Designing a nanobody against an MmcQ/YjbR family protein

Target, an MmcQ/YjbR family DNA-binding protein from the Terrabacteria group: MSDRPATVDDVHRIAAGMPHVTRIEGPKAGNAIYQVGGKSFVFFRTPRPDAVDPDTGEKYPDVIVIWVESEADKLALTQDPSSPFFTTPHFDGHPSVLVRASRLTEVAVSEVRELIQDAWLSRASKRRAQQWLSRDG

Starting nanobody, numbered sequentially along the chain: QVQLQESGGGLVQAGGSLRLSCAASAAIDDFRKIGWYRQAPGKERAAAAAAYRNGRIFAADSVKGRFTISRDNAKNTVYLQMNSLKPEDTAVYYCAARFLFSRGSYYWGQGTQVTVSS

Co-folded model of the target and the binder:
């Protein structure tokens, strides 16, 4: 059983499948925002001027923002230039990483699941996080 | 229940080396991430170095180029090779891991003392 490349549908399915999650639509169609207790943990970003193609200047149309547990996780994901995960100065000091939907095929679905679960855990209340960690036991 | 056991700490002169070991009671190739955290006197516990299942590595700026994390899957053991040690590396070093089967829970070792004399 090979771990397959991730898709945009995987991001939606995994985020929506976590407990106590609300999907909110952003100002443009298709820009879902997934929240736990009013706190975003994954969202589909509108094109913004900090995230642009360096050759053409065009704003990336397909950026997904994912919260991370720690600066260490952020650096582990973003510091390799070949990584599909990146950040911008706008997100300095913010516990998040960015990935383009067009590069999700470089990431295994199991890694995306782990990232989204960690994002949810980082934003959920302590009580809800503990319930998740102790479920079935 | 996963158990983590650190060993290899001790007293060493500045410029010296130590190799810390962390033996796990479960297969380490099933980890989501595993690494070393340290707590210096009067400081909060902080990540020093970590290895991720996807091959990614984290090393804090203060240890880059000096500390190397590695593993021996046959022994279920993770190592931290610490070279060019400085007095500011003095701390209790903890092994910590998150495994695929743990729903994101951390498992912690008891800690091992590293003391670097000037």
């Amino acid at each position: 059983m090979s771990d397959r490349p991730a898709t945009v549908d995987d991001v939606h399915r995994i985020a929506a499948g976590m407990p106590h999650v609300t999907r909110i639509e952003g100002p443009k169609a298709g820009n879902a925002i997934y929240q736990v207790g009013g706190k975003s943990f994954v969202f589909f970003r509108t094109p913004r001027p900090d995230a642009v193609d360096p050759d053409t200047g065009e704003k990336y149309p397909d950026v997904i923002v994912i919260w991370v547990e720690s600066e260490a996780d952020k650096l582990a994901l973003t510091q390799d230039p070949s990584s599909p995960f990146f950040t911008t100065p706008h997100f300095d000091g913010h516990p998040s990483v960015l990935v383009r939907a067009s590069r999700l095929t470089e990431v295994a679905v199991s890694e995306v699941r782990e990232l989204i679960q960690d994002a949810w855990l980082s934003r959920a209340s302590k009580r809800r996080a503990q319930q998740w960690l102790s479920r079935d036991g | 229940q996963v158990q983590l056991q650190e060993s290899g700490g001790g007293l060493v002169q500045a410029g010296g080396s130590l190799r810390l070991s962390c033996a796990a009671s479960a297969a380490i190739d099933d980890f989501r991430k595993i690494g070393w955290y340290r707590q210096a006197p009067g400081k909060e516990r902080a990540a020093a170095a970590a290895a991720y299942r996807n091959g990614r590595i984290f090393a804090a700026d203060s240890v880059k180029g000096r500390f190397t994390i590695s593993r021996d899957n046959a022994k279920n053991t993770v190592y931290l090779q610490m070279n060019s040690l400085k007095p500011e590396d003095t701390a209790v070093y903890y092994c910590a891991a998150r495994f695929l089967f743990s729903r994101g829970s951390y498992y912690w070792g008891q800690g091992t003392q590293v003391t670097v004399s000037s």

All structures and binding outcomes here are computed from modelled complexes rather than measured.

1. What does Y52L+L100Y+Y106R do, when binder Y52 hydrogen-bonds to target D73, L100 rests on target E114 and Y106 hydrogen-bonds to target E69? Prediction: The candidate comes out far behind the starting design, which remains the incumbent. No reliable binding arrangement emerges, so contacts cannot explain the loss.

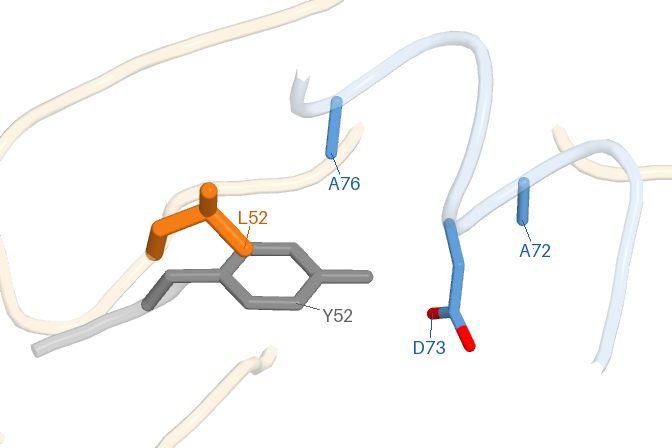
Y52L near target A72, D73 and A76, with the old side chain gray, the new one orange and target residues blue. Dashes in these pictures mark polar contacts in a single prediction; only those that persist from model to model count as bonds in the text.

2. How does R56K+R98Y+R103Y fare, replacing arginines that respectively pair with target E111, pair with E69 and D118, and lie against R135? Prediction: A large loss. The binder's placement is too uncertain to single out any substitution.

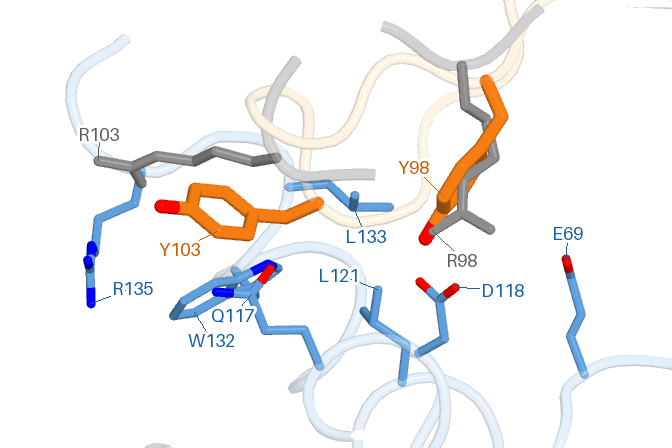
R98Y and R103Y overlaid on the earlier pose, near target E69, D118 and R135.

3. What about K33I+Y52L, where K33 forms salt bridges with target E69 and D73, and Y52 touches D73 and A76? Prediction: The modelled interface improves greatly, making this the incumbent. The binder shifts, setting I33 against target A72 and L52 against A76 and L77. Aliphatic side chains probably suit this nonpolar helical patch, though the two effects cannot be separated.

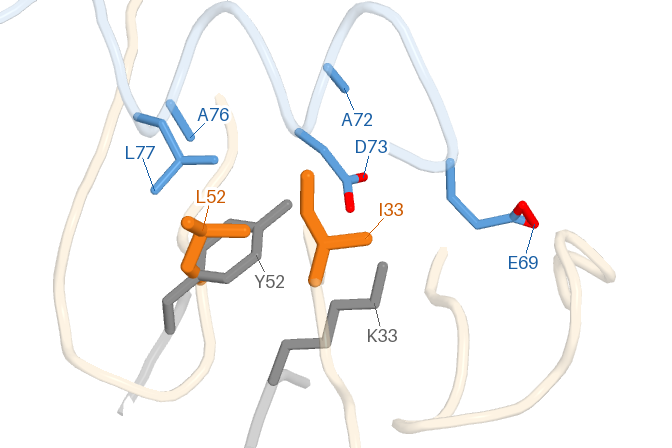
K33I and Y52L near target A72, D73, A76 and L77.

4. Where does R56Y+R98S lead, given that R56 lies on target L77 and F85 and pairs with E111, while R98 pairs with D73 and D118? Prediction: It is expected to hurt badly, and the incumbent stays. Without a dependable modelled position for the binder, the cause is unclear.

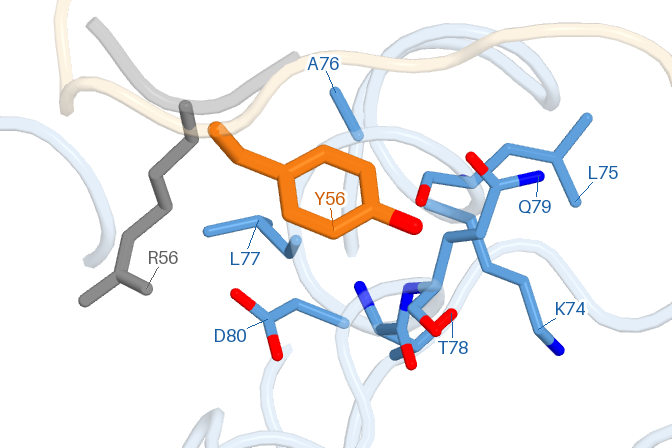
R56Y overlaid on the earlier pose, near target A76, L77 and Q79.

5. What happens with L100P alone, replacing a CDR3 leucine that leans on target E114? Prediction: The effect is strongly negative, so L100 stays. Proline only grazes target E114 and D118. Its rigid ring may fit poorly in the loop as currently built.

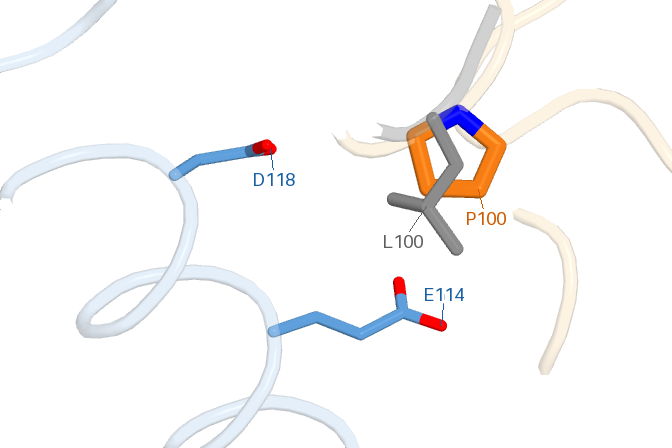
L100P near target E114 and D118.

6. How does I57T+F58Y+F101G compare, when I57 skims target A76 and Q79, F58 covers A72, L75, A76 and Q79, and F101 sits on Q117, L121 and W132? Prediction: A gain, and all three carry forward. T57 remains peripheral, Y58 keeps most of the ring's packing, and the G101 backbone hydrogen-bonds to target D118. Glycine may let the loop settle closer, but its contribution is not isolated.

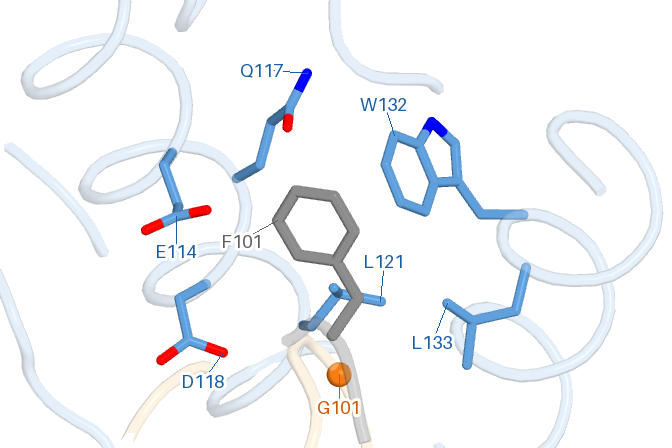
F101G near target Q117, D118, L121 and W132.

7. What follows from N54L+R56Y+L100P, where N54 hydrogen-bonds to target E111, R56 contacts L77, S83, F85 and E111, and L100 rests on E114 and D118? Prediction: It comes out ahead and becomes the incumbent. L54 lies against target E111, E114 and L115, while Y56 covers A76, L77 and F85 and hydrogen-bonds to E111. Broader nonpolar packing plausibly helps. P100 makes only light contact, and may now be tolerated because the neighbouring glycine is flexible.

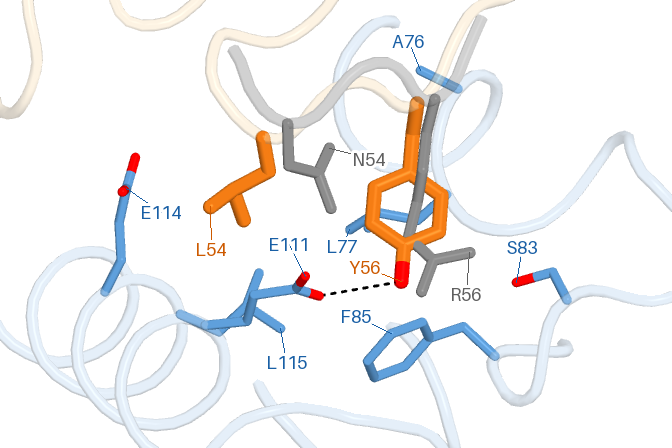
N54L and R56Y near target L77, F85, E111 and L115.

8. What does Y56F+R98L bring, removing the hydroxyl that bonds to target E111 and the arginine that pairs with E69 and D73? Prediction: The modelled interface deteriorates, so neither is kept. F56 preserves the packing without the hydrogen bond, and L98 merely brushes target S70. The missing hydroxyl or an awkwardly placed leucine could be responsible.

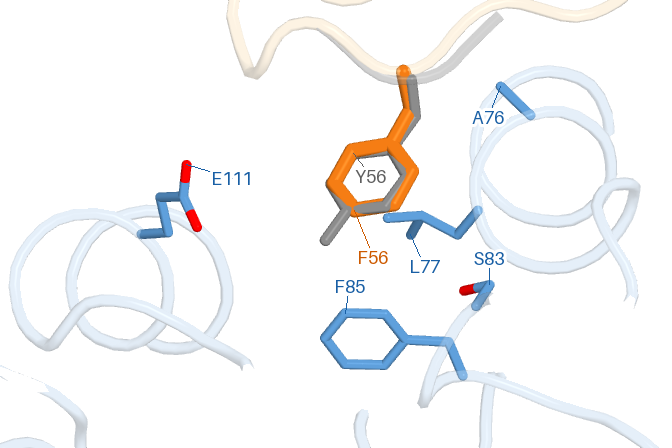
Y56F near target L77, F85 and E111.

9. How about L52M+R53A+Y58L, when L52 touches target D73, A76 and L77, R53 pairs with E114, and Y58 spans L75, A76 and Q79? Prediction: It falls far behind the incumbent. M52 finds no lasting contact, A53 cannot form the salt bridge, and L58 no longer packs against target Q79. These losses across CDR2 probably add up.

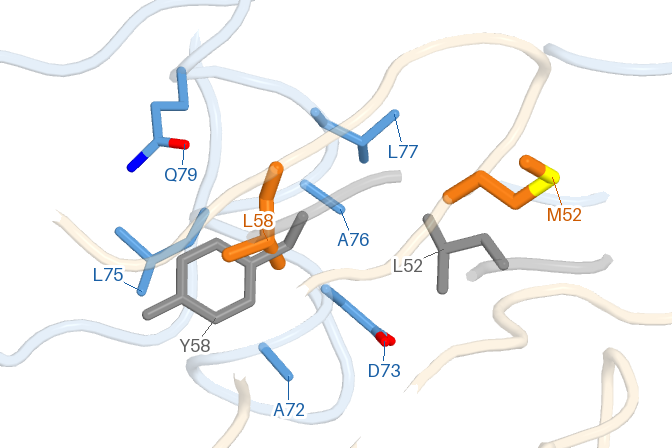
L52M and Y58L near target L75, A76, L77 and Q79.

10. What is the effect of R53Y+L54I+Y58W, altering the salt bridge to target E114, the leucine on E111, E114 and L115, and the ring on L75, A76 and Q79? Prediction: Strongly negative, so the incumbent holds. W58 keeps the same partners, but Y53 lies on target L77 and L115, I54 hardly engages, and binder L52 loses its packing. The ring at 53 may displace that leucine.

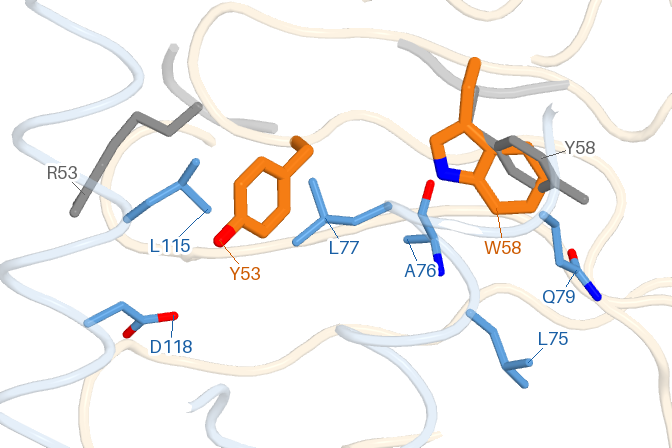
R53Y and Y58W near target L75, L77, Q79 and L115, with the old binder overlaid on the new pose.

11. How does I33Y+R53F+Y56M perform, where I33 touches target A72, R53 pairs with E114, and Y56 covers A76, L77 and F85? Prediction: A heavy loss, and nothing carries forward. Y33 and M56 make only glancing contacts. F53 takes over target D73, A76 and L77 from binder L52, again suggesting that an aromatic here competes with its neighbour.

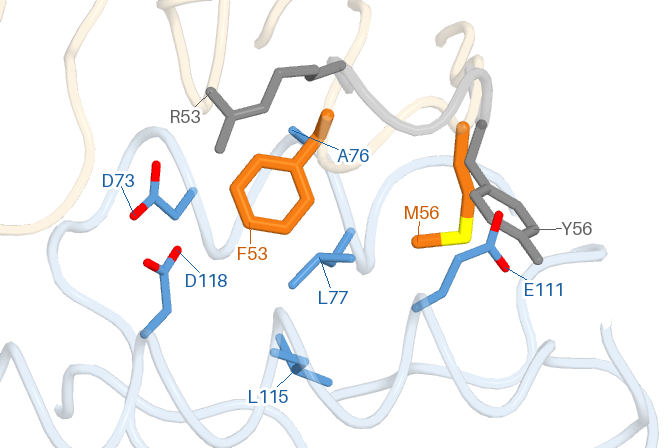
R53F and Y56M near target D73, A76, L77 and E111, with the old binder overlaid on the new pose.

12. What comes of G101Y+R103S, when the G101 backbone now hydrogen-bonds to target E69 and R103 lightly touches E69, L121, S122 and A124? Prediction: It is expected to hurt considerably and is dropped. Y101 reaches target Q117, D118, L121 and L133, while S103 only skims E69. Binder positions 101 and 102 lose their backbone bonds to E69, which may matter more than the added packing.

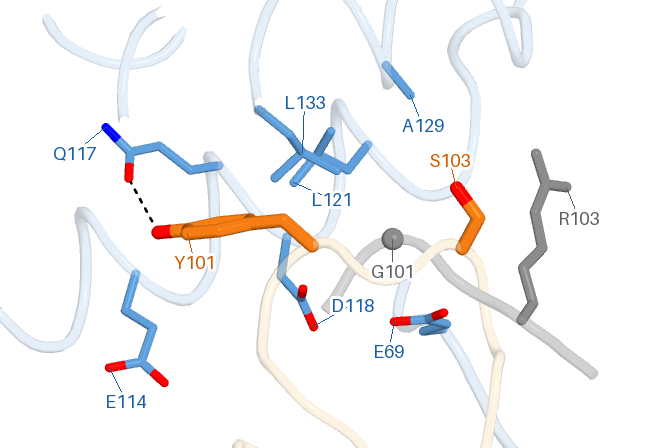
G101Y and R103S near target E69, D118, L121 and L133.

13. And P100G+G101S+Y106F, where P100 grazes target E69, D118, L121 and L133, G101 bonds to E69, and Y106 brushes S70 and A72? Prediction: The candidate trails the incumbent by a wide margin. G100 has no stable partner, and S101 and F106 touch only lightly. The backbone bonds to target E69 vanish again, suggesting a changed loop shape.

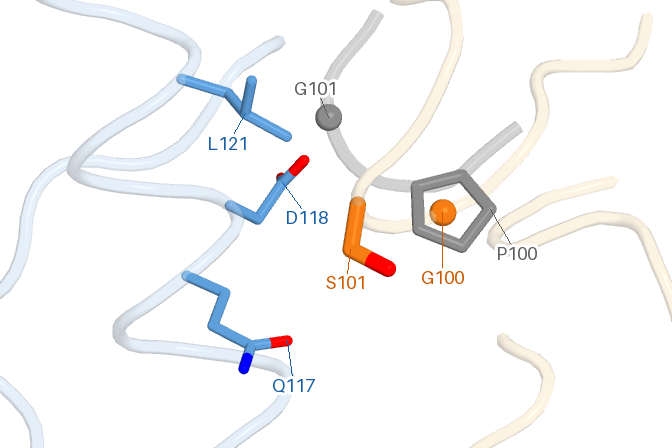
P100G and G101S near target Q117, D118 and L121, with the old binder overlaid on the new pose.

14. What does Y58T+A59E+G101R do, given that Y58 lies on target L75, A76 and Q79, and the A59 and G101 backbones bond to Q79 and E69 respectively? Prediction: The modelled interface deteriorates sharply, leaving the incumbent in place. The binder shifts, T58 contacts target A76 and D80, and R101 moves to Q117, L121, W132 and L133. E59 bonds to D80 through its backbone but brings like charges together. That repulsion and the lost ring may both contribute.

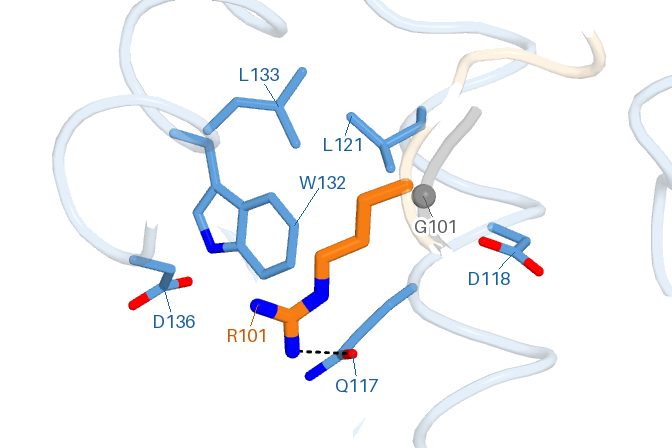
G101R near target Q117, L121, W132 and L133, with the old binder overlaid on the new pose.

15. What about S105V, at a binder position with no persistent target contact? Prediction: Essentially no change, and serine stays. Valine finds no partner either, which probably explains the tie.

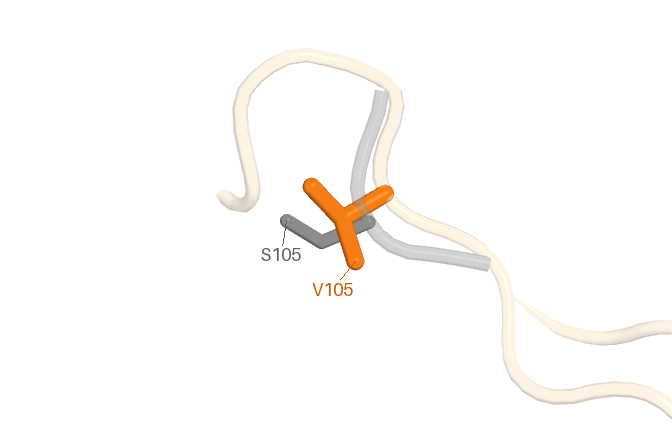
S105V, with no target residue close enough to draw.

16. How does R32Y+I33K+L54Y fare, when R32 pairs with target D73, E114 and D118, I33 rests on A72, and L54 touches E111, E114 and L115? Prediction: A large loss, so the incumbent remains. The binder shifts, with Y32 on target E111 and E114, Y54 on E111, and K33 pairing with E69, D73 and D118. Those salt bridges apparently cannot offset disruption elsewhere, including binder R53 parting from target E114.

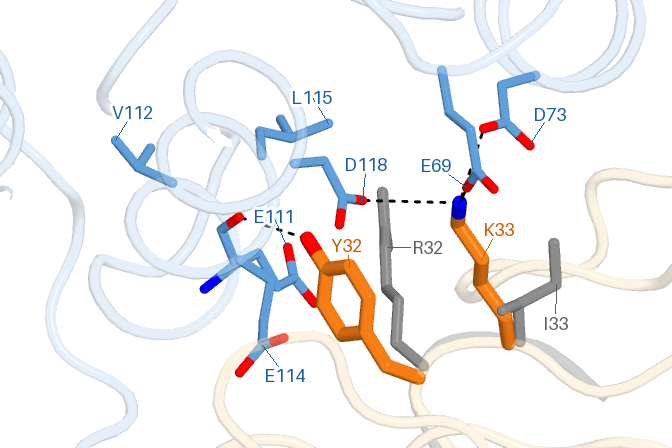
R32Y and I33K near target E69, D73, E114 and D118, with the old binder overlaid on the new pose.

17. What happens with R98A alone, removing salt bridges to target E69 and D73? Prediction: It is expected to help, and becomes the incumbent. A98 makes no lasting contact, but binder R32 leaves target E114 and D118 to pair with E69 as well as D73. The two arginines may have been competing for the same acidic patch.

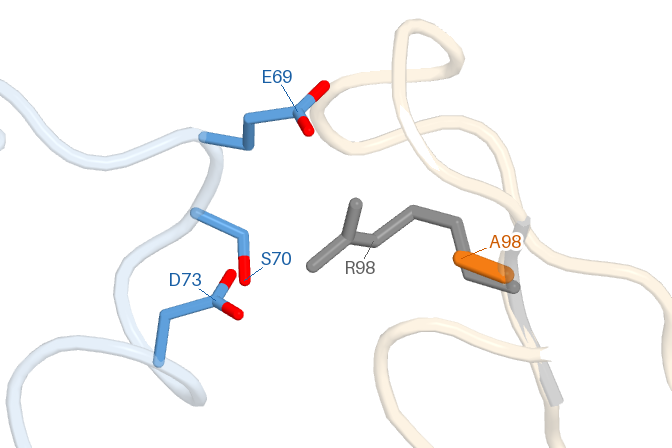
R98A near target E69, S70 and D73.

The best design overall comes out far ahead of the start in the prediction, with a confidently modelled interface. It carries K33I+Y52L+N54L+R56Y+I57T+F58Y+R98A+L100P+F101G.

Final sequence: QVQLQESGGGLVQAGGSLRLSCAASAAIDDFRIIGWYRQAPGKERAAAAAALRLGYTYAADSVKGRFTISRDNAKNTVYLQMNSLKPEDTAVYYCAAAFPGSRGSYYWGQGTQVTVSS

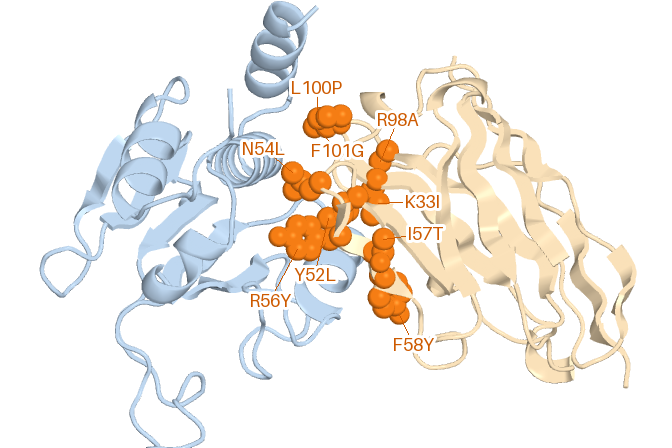
The final complex, with the target pale blue, the binder pale orange and side chains that differ from the start as orange spheres.

What does this target want from a binder? The predictions favor aliphatic side chains at binder positions 33, 52 and 54, against target A72, A76, L77 and L115. They favor tyrosines at 56 and 58, covering target L77 and F85, and L75 and Q79, respectively. Around this core, binder R32 pairs with target E69 and D73, R53 pairs with E114, and alanine at 98 appears to leave R32 room. In CDR3, glycine at 101 seems to let the backbone of residues 101 to 103 hydrogen-bond to target E69.

The predictions argue against aromatics at 53, lysine at 33, an acid at 59 and replacing G101, although each was tested alongside other substitutions. Proline at 100 appears to depend on its surroundings, and extra salt bridges do not by themselves improve predicted binding.